# Side-chain recognition in a minibinder for 3-ketoacyl-(acyl-carrier-protein) reductase

The target was 3-ketoacyl-(acyl-carrier-protein) reductase.

Target sequence: MPPMLTDDVAVVTGGSSGNGRAIARRFAAEGADVVIADLQEDPREGGTPTHELIEAETDADTTFVECDVSSVTDLENAVEAAEAFGGITVMVNNAGIFHGEEFLEVDEAAFDRMMDVNVKGVYFGAQAAAKRMVEGEREGGTIVNLSSVAGLEGSGDFVTYCGTKGAVRLLTYAMAGRLGTEGIRVNAIHPGLIETKMTTDDYAIIGTDVEEGFLEAIPAGRAGQPEDVADAAVYLASDRSEYVTGESLIVDGGMTNTQ

Starting binder sequence: GLSKKEKIKLLRKVLRKLFVRVAKETDPDPDFEDIFFLIFFADQMIQRLAAKADIDPDFDDKFNQIMALLDKITKSFNKKAGLSYTVEDFA

In silico complex, binder last:
């Protein structure tokens, strides 16, 4: 198939690790130039920094920008870095933190920290990108926000997290409504259970007796991979989704909506 | 043996105690995000089992599967934290 993102310039927050790393690599493989915006170059799962891997594997232009997504200035700088590649056309707001907190004991600082990364980072990442997409020669673009199945169904032990991912979902709908006339599409991805590369054998659920319980809960019969999330991001970033905006794309093997 | 209601209560109790211990022992730390995600997933499974408990012909199989998942999460947490909790400690 022809490359789906030829001539695109993407900024991926949280692009050094996990889903963000997979998205950035797949975008580059599909012809995009990619800015990796993250607190650190080194992937948390180990291995070669994402931008170095892209340079080794593809012809894409790429760079790393240190970016704390709770800083509006850092987000603006990350988007500005895309000017070296011709100006941003795709923004992926993927950076997030995930932590369980006892609702009756969570303090204001813990609440603010998760809100600042998971909600503020998406809000102002999208704003920074949209400003350049409106002002730029390329006119228009696409914004992909990473939510979660936790943005669709609540969990009593993850009240703050569910709140942040629910906010991302509704922000996506509102931004799509506001930005549609600017030629900018805005969509969310809601990952389900995504297998990460774990360094301990005791932590691996996949390929064990416990996996059979997951198979019953997940119609696709397996946990997802970061590459499943990356494929969805490519679709939403590409011309193949020109009539898709304000959408929640659930990437969970069918777990959430089937019962 | 336990009734379906008692089994659901047991699952919730075990999950809750596991969650509280992990949250207290780990402070916000990216290295423990996978454990929290597994706890979140186990909670979703318990909620779905509870919602259909009266009519689910596979209730006992699903109960056992969730208990096995909680045991695995506990063992993974122990290994990362240098601890020795068991699922029974949370029951």
């Amino acid at each position: 198939m022809p490359p789906m993102l030829t001539d695109d310039v993407a900024v991926v927050t949280g692009g050094s690790s996990g889903n963000g790393r997979a998205i950035a690599r797949r975008f580059a493989a599909e012809g995009a130039d990619v800015v990796i915006a993250d607190l650190q170059e080194d992937p948390r799962e180990g291995g070669t920094p994402t931008h170095e891997l892209i340079e080794a594997e593809t012809d894409a232009d790429t760079t790393f920008v240190e970016c704390d997504v709770s800083s509006v200035t850092d987000l603006e700088n990350a988007v500005e870095a895309a000017e070296a590649f011709g100006g941003i056309t795709v923004m992926v707001n993927n950076a997030g933190i995930f932590h369980g907190e006892e609702f009756l004991e969570v303090d204001e600082a813990a609440f603010d920290r998760m809100m600042d990364v998971n909600v503020k980072g998406v809000y102002f990442g999208a704003q920074a990108a949209a400003k350049r997409m409106v002002e730029g020669e390329r006119e228009g673009g696409t914004i992909v926000n990473l939510s979660s199945v936790a943005g669709l169904e609540g969990s009593g032990d993850f009240v703050t997290y569910c709140g942040t991912k629910g906010a991302v979902r509704l922000l996506t709908y509102a931004m799509a409504g506001r930005l549609g006339t600017e030629g900018i599409r805005v969509n969310a991805i809601h990952p389900g259970l995504i297998e990460t590369k774990m360094t301990t054998d005791d932590y691996a659920i996949i390929g064990t007796d416990v996996e059979e319980g997951f198979l019953e809960a997940i119609p696709a019969g397996r946990a997802g991979q970061p590459e499943d999330v990356a494929d969805a991001a490519v679709y939403l970033a590409s011309d193949r989704s020109e009539y898709v905006t304000g959408e929640s794309l659930i990437v969970d093997g069918g777990m959430t909506n089937t019962q | 043996g336990l009734s379906k209601k008692e089994k659901i209560k047991l699952l919730r109790k075990v999950l809750r105690k596991l969650f509280v211990r992990v949250a207290k022992e780990t402070d916000p730390d990216p290295d423990f995000e996978d454990i929290f995600f597994l706890i979140f997933f186990a909670d979703q499974m318990i909620q779905r089992l509870a919602a259909k408990a009266d009519i689910d012909p596979d209730f006992d199989d699903k109960f056992n599967q969730i208990m096995a998942l909680l045991d695995k999460i506990t063992k993974s947490f122990n290994k990362k934290a240098g601890l020795s909790y068991t699922v029974e400690d949370f029951a």

All structures and effects on binding described here were computed, not measured.

## 1. P28A + F41R

In the starting design, the first reference, binder loop residue P28 touched target H99, while F41 on helix 2 lay against target L193, F214 and M255. The candidate ranked worse and was set aside. It could not be placed on the target with confidence, so its contacts were unknown. A charge among those nonpolar residues was a plausible cost, but neither edit was isolated.

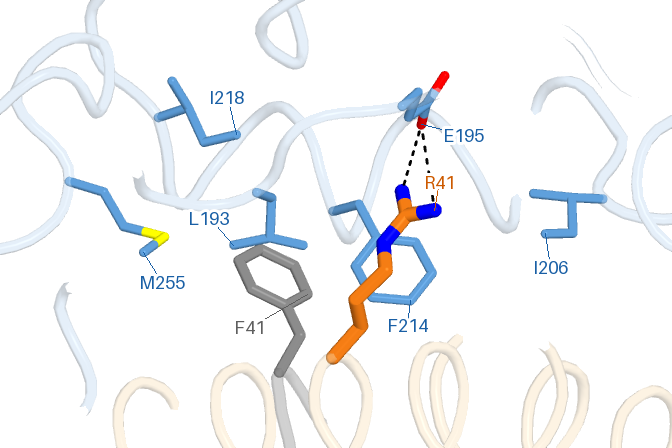
Binder edit F41R, with the old side chain gray, the new one orange, and target residues including L193, F214 and M255 blue. Only one of the repeated predictions is pictured each time, with dashes for its possible hydrogen bonds; some don't hold up in repeat predictions, and the text doesn't count them.

## 2. D34N

Binder D34, on helix 2, hydrogen-bonded to target T196 and touched M198. The edit was predicted to be neutral and was not kept. Asparagine only grazed T196, and binder E33 lost contact with target F98, suggesting that neither the aspartate's charge nor its hydrogen bond contributed much.

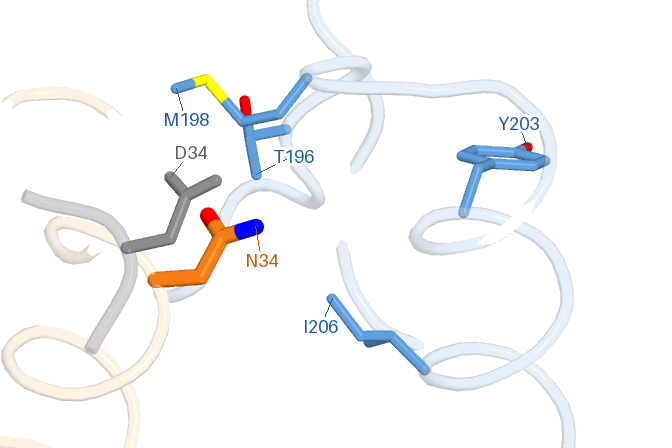
Binder edit D34N with target T196, M198, Y203 and I206.

## 3. P28G + F37Q

Binder P28 rested against target H99, and F37 on helix 2 against target F98. This candidate ranked far better and became the reference.

Glycine made no lasting contact, whereas Q37 met target L193 and hydrogen-bonded to the backbone of I194. Binder F19 and P30 lost their respective contacts with target F158 and R44. The amide may have satisfied an exposed backbone group while glycine relaxed the binder's loop, but the gain could be assigned only to the pair.

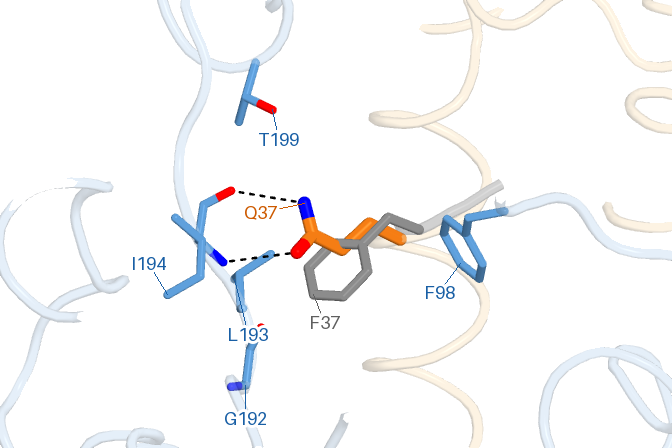
Binder edit F37Q with target residues including F98, L193 and I194.

## 4. F36I + L69F

On binder helix 2, F36 contacted target F98, H99, G100 and F158; on helix 3, L69 touched target F214. The pair was predicted to be deleterious, and the reference stood. I36 retained only F98 and F158, while F69 reached target I205 as well as F214. Isoleucine may have covered the target loop less well than a flat ring, although the added bulk at position 69 could also have mattered.

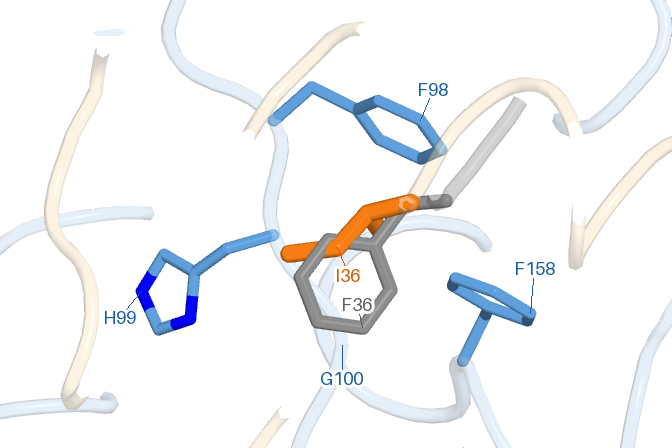
Binder edit F36I with target F98, H99, G100 and F158.

## 5. K52R

Binder K52, on helix 2, lay against target Q259 and hydrogen-bonded to its backbone. The ranking hardly moved, and lysine stayed. Arginine made only glancing contact with Q259, so the original bond was probably dispensable.

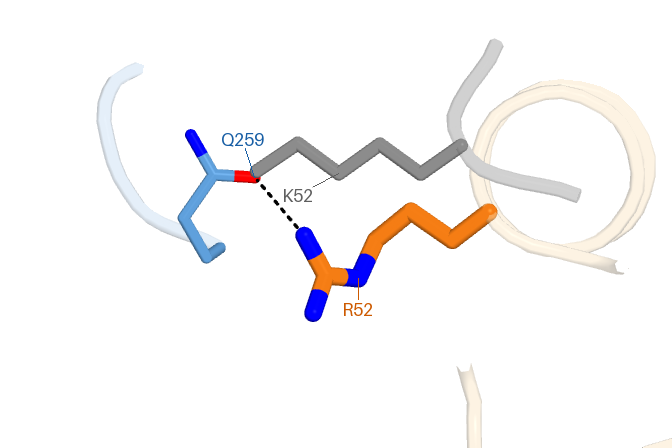
Binder edit K52R with target Q259.

## 6. R16H

From binder helix 1, R16 formed salt bridges with target E102 and D157. The edit was predicted to be beneficial and entered the reference.

Histidine hydrogen-bonded to both carboxylates and sat against D157, while binder F19 regained contact with target F158. A shorter, less flexible side chain may have engaged the same partners with a closer fit, outweighing the loss of the salt bridges.

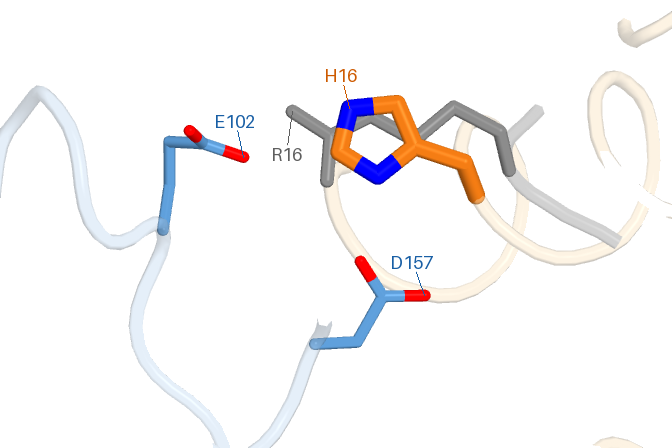
Binder edit R16H with target E102 and D157.

## 7. F41Y

Binder F41 nestled among target L193, F214, I218 and M255. Adding a hydroxyl made the candidate rank worse, and phenylalanine was retained.

Tyrosine hydrogen-bonded to the backbone of target G192 and L193 and reached V149, but lost I218. Binder L38 gained contacts with target V210 and F214, and binder K72 with target D209. These additions did not explain the decline; burying the hydroxyl may have cost more than its bonds repaid.

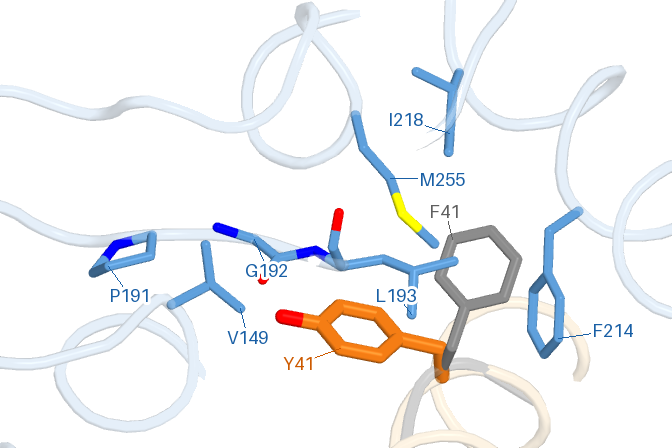
Binder edit F41Y with target residues including G192, L193, F214 and I218.

## 8. Q65S

Binder Q65, on helix 3, touched target G213 and hydrogen-bonded to E216. Predicted to be neutral, the edit was not adopted. Serine kept the G213 contact without the bond, and binder K52 left target Q259. The bond to E216 perhaps offered little advantage over bonding to water.

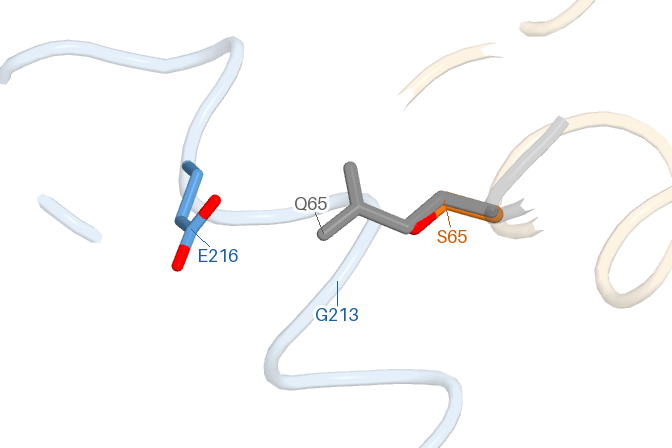
Binder edit Q65S with target G213 and E216.

## 9. R48H + S76Y

Binder R48, on helix 2, formed a salt bridge with target E153 and hydrogen-bonded to the backbone of M255 and T256. Binder S76, on helix 3, touched target Y203 and bonded to its backbone. The candidate ranked about level with the reference, which was retained.

H48 hydrogen-bonded to E153 and touched target Q259, while Y76 only brushed target M198. Binder L38 gained target V210 and F214, binder F41 exchanged target I218 for V149, and binder Q44 lost M255. New nonpolar contacts may have offset the lost polar ones.

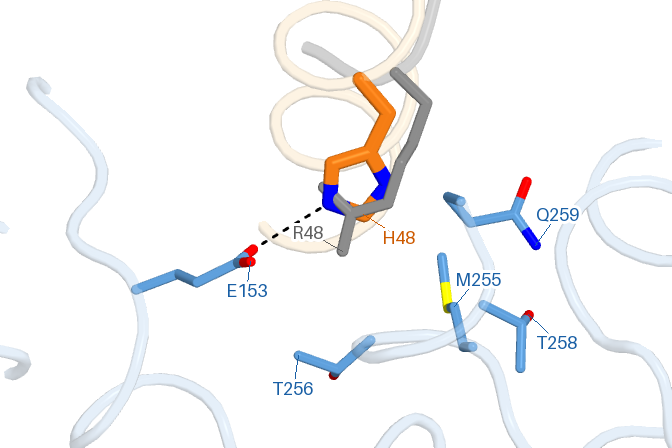
Binder edit R48H with target residues including E153, M255, T256 and Q259.

## 10. F19N

The ring of binder F19, on helix 1, lay across target G100, E101, D157 and F158. With asparagine there, the candidate ranked better and became the reference.

N19 hydrogen-bonded to the backbone of E101 and D157, and binder V20 gained contact with target E102. Binder H16 no longer nestled against D157, binder K52 lost its hold on target Q259, and binder D43 came near the like-charged D157. Despite these apparent costs, a small amide seemed to suit the acidic loops better than a ring unable to bond to their backbone.

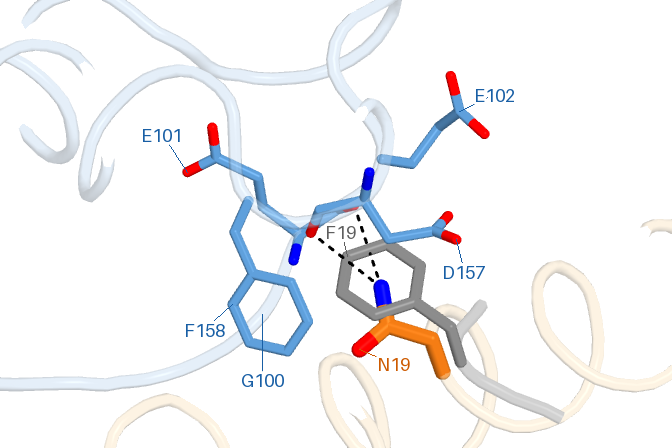
Binder edit F19N with target G100, E101, E102, D157 and F158.

## 11. F40V + K72L

Binder F40, on helix 2, contacted target A150, S155 and F158, and K72, on helix 3, lay along target I205 and V210. Together the edits were predicted to be deleterious, and both were dropped.

V40 touched target F98 and F158, and L72 target I205 and F214. Other contacts shifted: binder I35 and L38 met target Y203, while binder F36 lost F158. Valine was possibly too short to fill the ring's space, but the loss of lysine could have shared the blame.

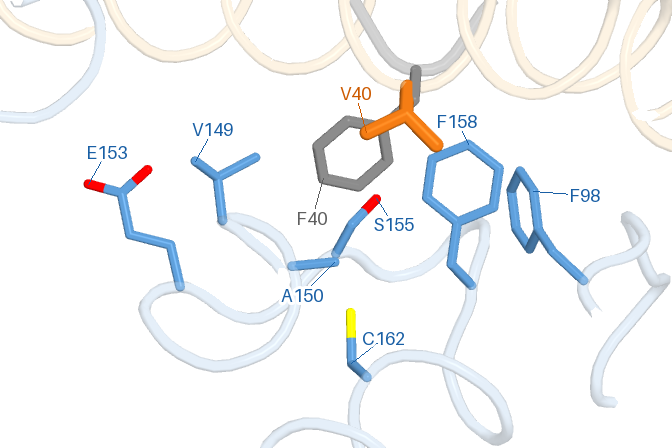
Binder edit F40V with target residues including F98, A150, S155 and F158.

## 12. F36Y + Q44W

Binder F36 spanned target F98, H99, G100 and F158, and Q44, also on helix 2, touched target M255. The combination was predicted to be neutral and was not carried forward. Tyrosine preserved the ring's contacts, and tryptophan added target A217, but binder Q47 lost its hydrogen bond to the backbone of target G154. The gain and loss may have balanced.

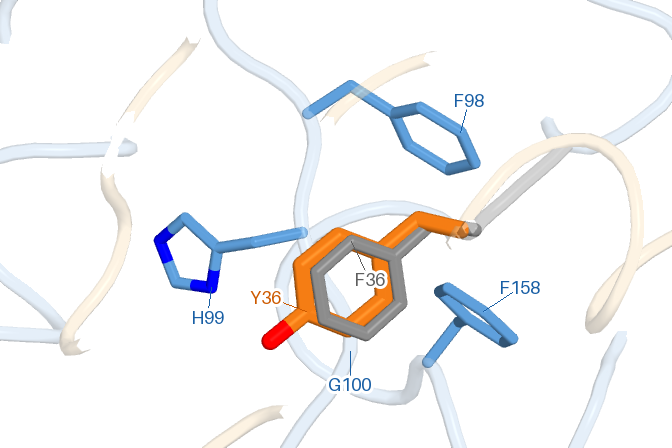
Binder edit F36Y with target F98, H99, G100 and F158.

## 13. D34P

In the reference, binder D34 contacted target M198. Proline left the ranking essentially unchanged, and aspartate stayed. P34 touched both M198 and target Y203. Proline usually disrupts helices, but it was probably tolerated here because it sat near the beginning of helix 2, where its missing backbone NH mattered less.

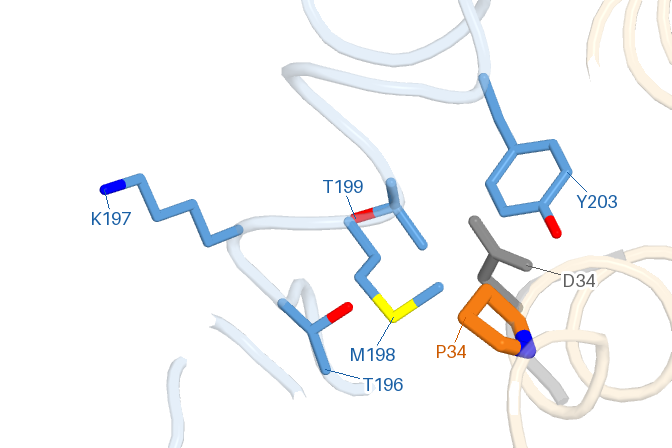
Binder edit D34P with target residues including T196, M198 and Y203.

## 14. R12L

Binder R12, on helix 1, had no persistent partner on the target. The prediction was neutral, leaving the reference in place. Leucine likewise found no partner, suggesting that the position lay outside the interface. Elsewhere, binder D43 moved away from target D157, and binder Q47 lost its bond to target G154.

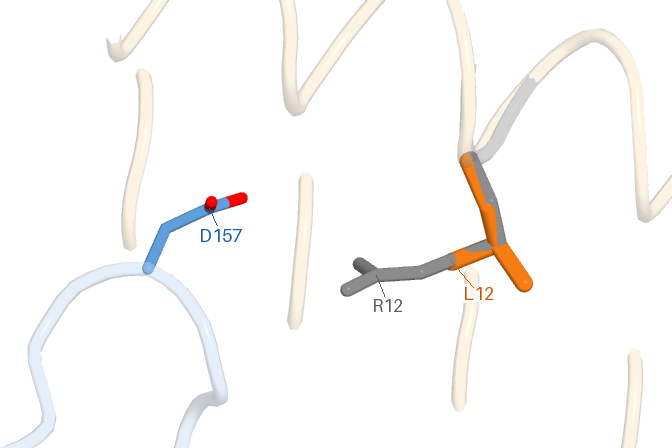
Binder edit R12L with target D157.

## 15. F36Y

Binder F36, resting on target F98, H99, G100 and F158, was edited alone. The candidate ranked about the same as the reference and did not replace it. Tyrosine kept the same partners, and binder D43 drew away from target D157. The aromatic ring appeared sufficient, with the hydroxyl tolerated here as it had not been at binder position 41.

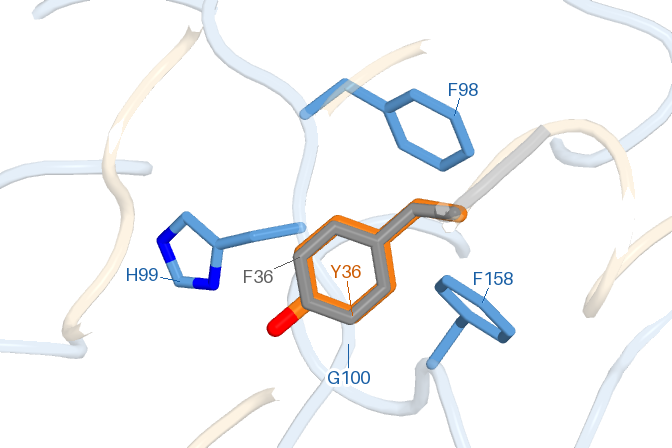
Binder edit F36Y beside target F98, H99, G100 and F158.

## 16. Q44W + K52R

Binder Q44 contacted target M255, while K52 only skimmed target Q259. The pair was predicted to be neutral, and neither edit was kept. W44 again added target A217, and R52 remained marginal. Binder R48 traded its salt bridge with target E153 for a bond to the Q259 backbone, and binder Q47 lost target G154. The larger side chains seemed to redistribute contacts without net benefit.

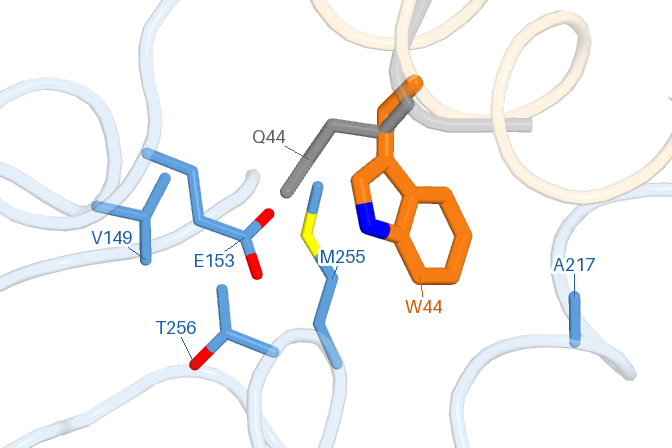
Binder edit Q44W with target residues including E153, A217 and M255.

## 17. K72R

Binder K72 lay against target I205 and V210. Arginine ranked neither clearly better nor worse, so lysine remained. R72 kept only I205, and binder K79 lost a contact with target Y203. Either long, basic side chain apparently served at this position.

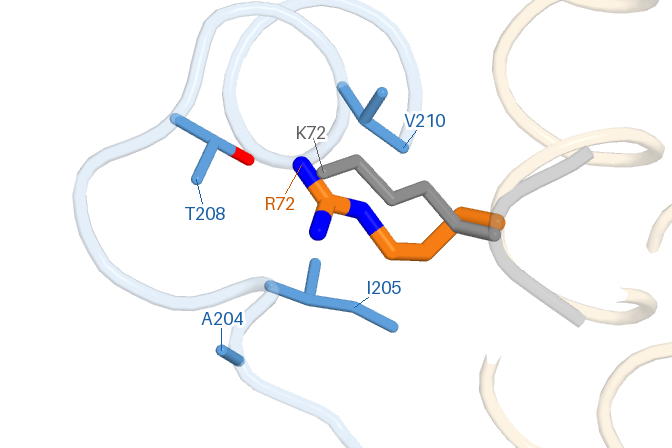
Binder edit K72R with target A204, I205, T208 and V210.

## The best-ranked design

Candidate 10 was the best overall. It carried R16H + F19N + P28G + F37Q, ranked far better than the start, and had a confidently predicted interface.

Final binder sequence: GLSKKEKIKLLRKVLHKLNVRVAKETDGDPDFEDIFQLIFFADQMIQRLAAKADIDPDFDDKFNQIMALLDKITKSFNKKAGLSYTVEDFA

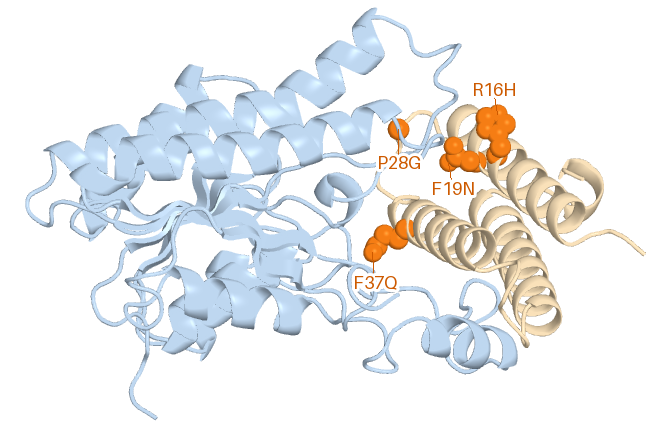
The final complex, with the target pale blue, the binder pale orange, and side chains differing from the start as orange spheres.

## What the predictions favored

Binder helix 2 carried the center of the modelled interface. The predictions favored phenylalanine at 41, against target L193, F214, I218 and M255, and either phenylalanine or tyrosine at 36, against target F98 to G100 and F158. Binder F40 covered target A150, S155 and F158. Tyrosine at 41 was best avoided. Arginine at 41 and smaller, branched residues at 36 and 40 also looked unfavorable, although each was tested only alongside another edit.

Along the target's loops, the predictions favored hydrogen-bonding side chains on the binder: histidine at 16 for target E102 and D157, and asparagine at 19 for the backbone of target E101 and D157. Glutamine at 37, bonding to the backbone of target I194, was favored jointly with glycine at 28.

Binder positions 12, 34, 52 and 65 tolerated the single edits tried, as 72 did arginine, while 44, 48 and 76 tolerated paired edits. Extra contacts alone did not ensure stronger predicted binding. The favored arrangement kept aromatic rings on the target's nonpolar patches and placed amides where its loops offered backbone partners.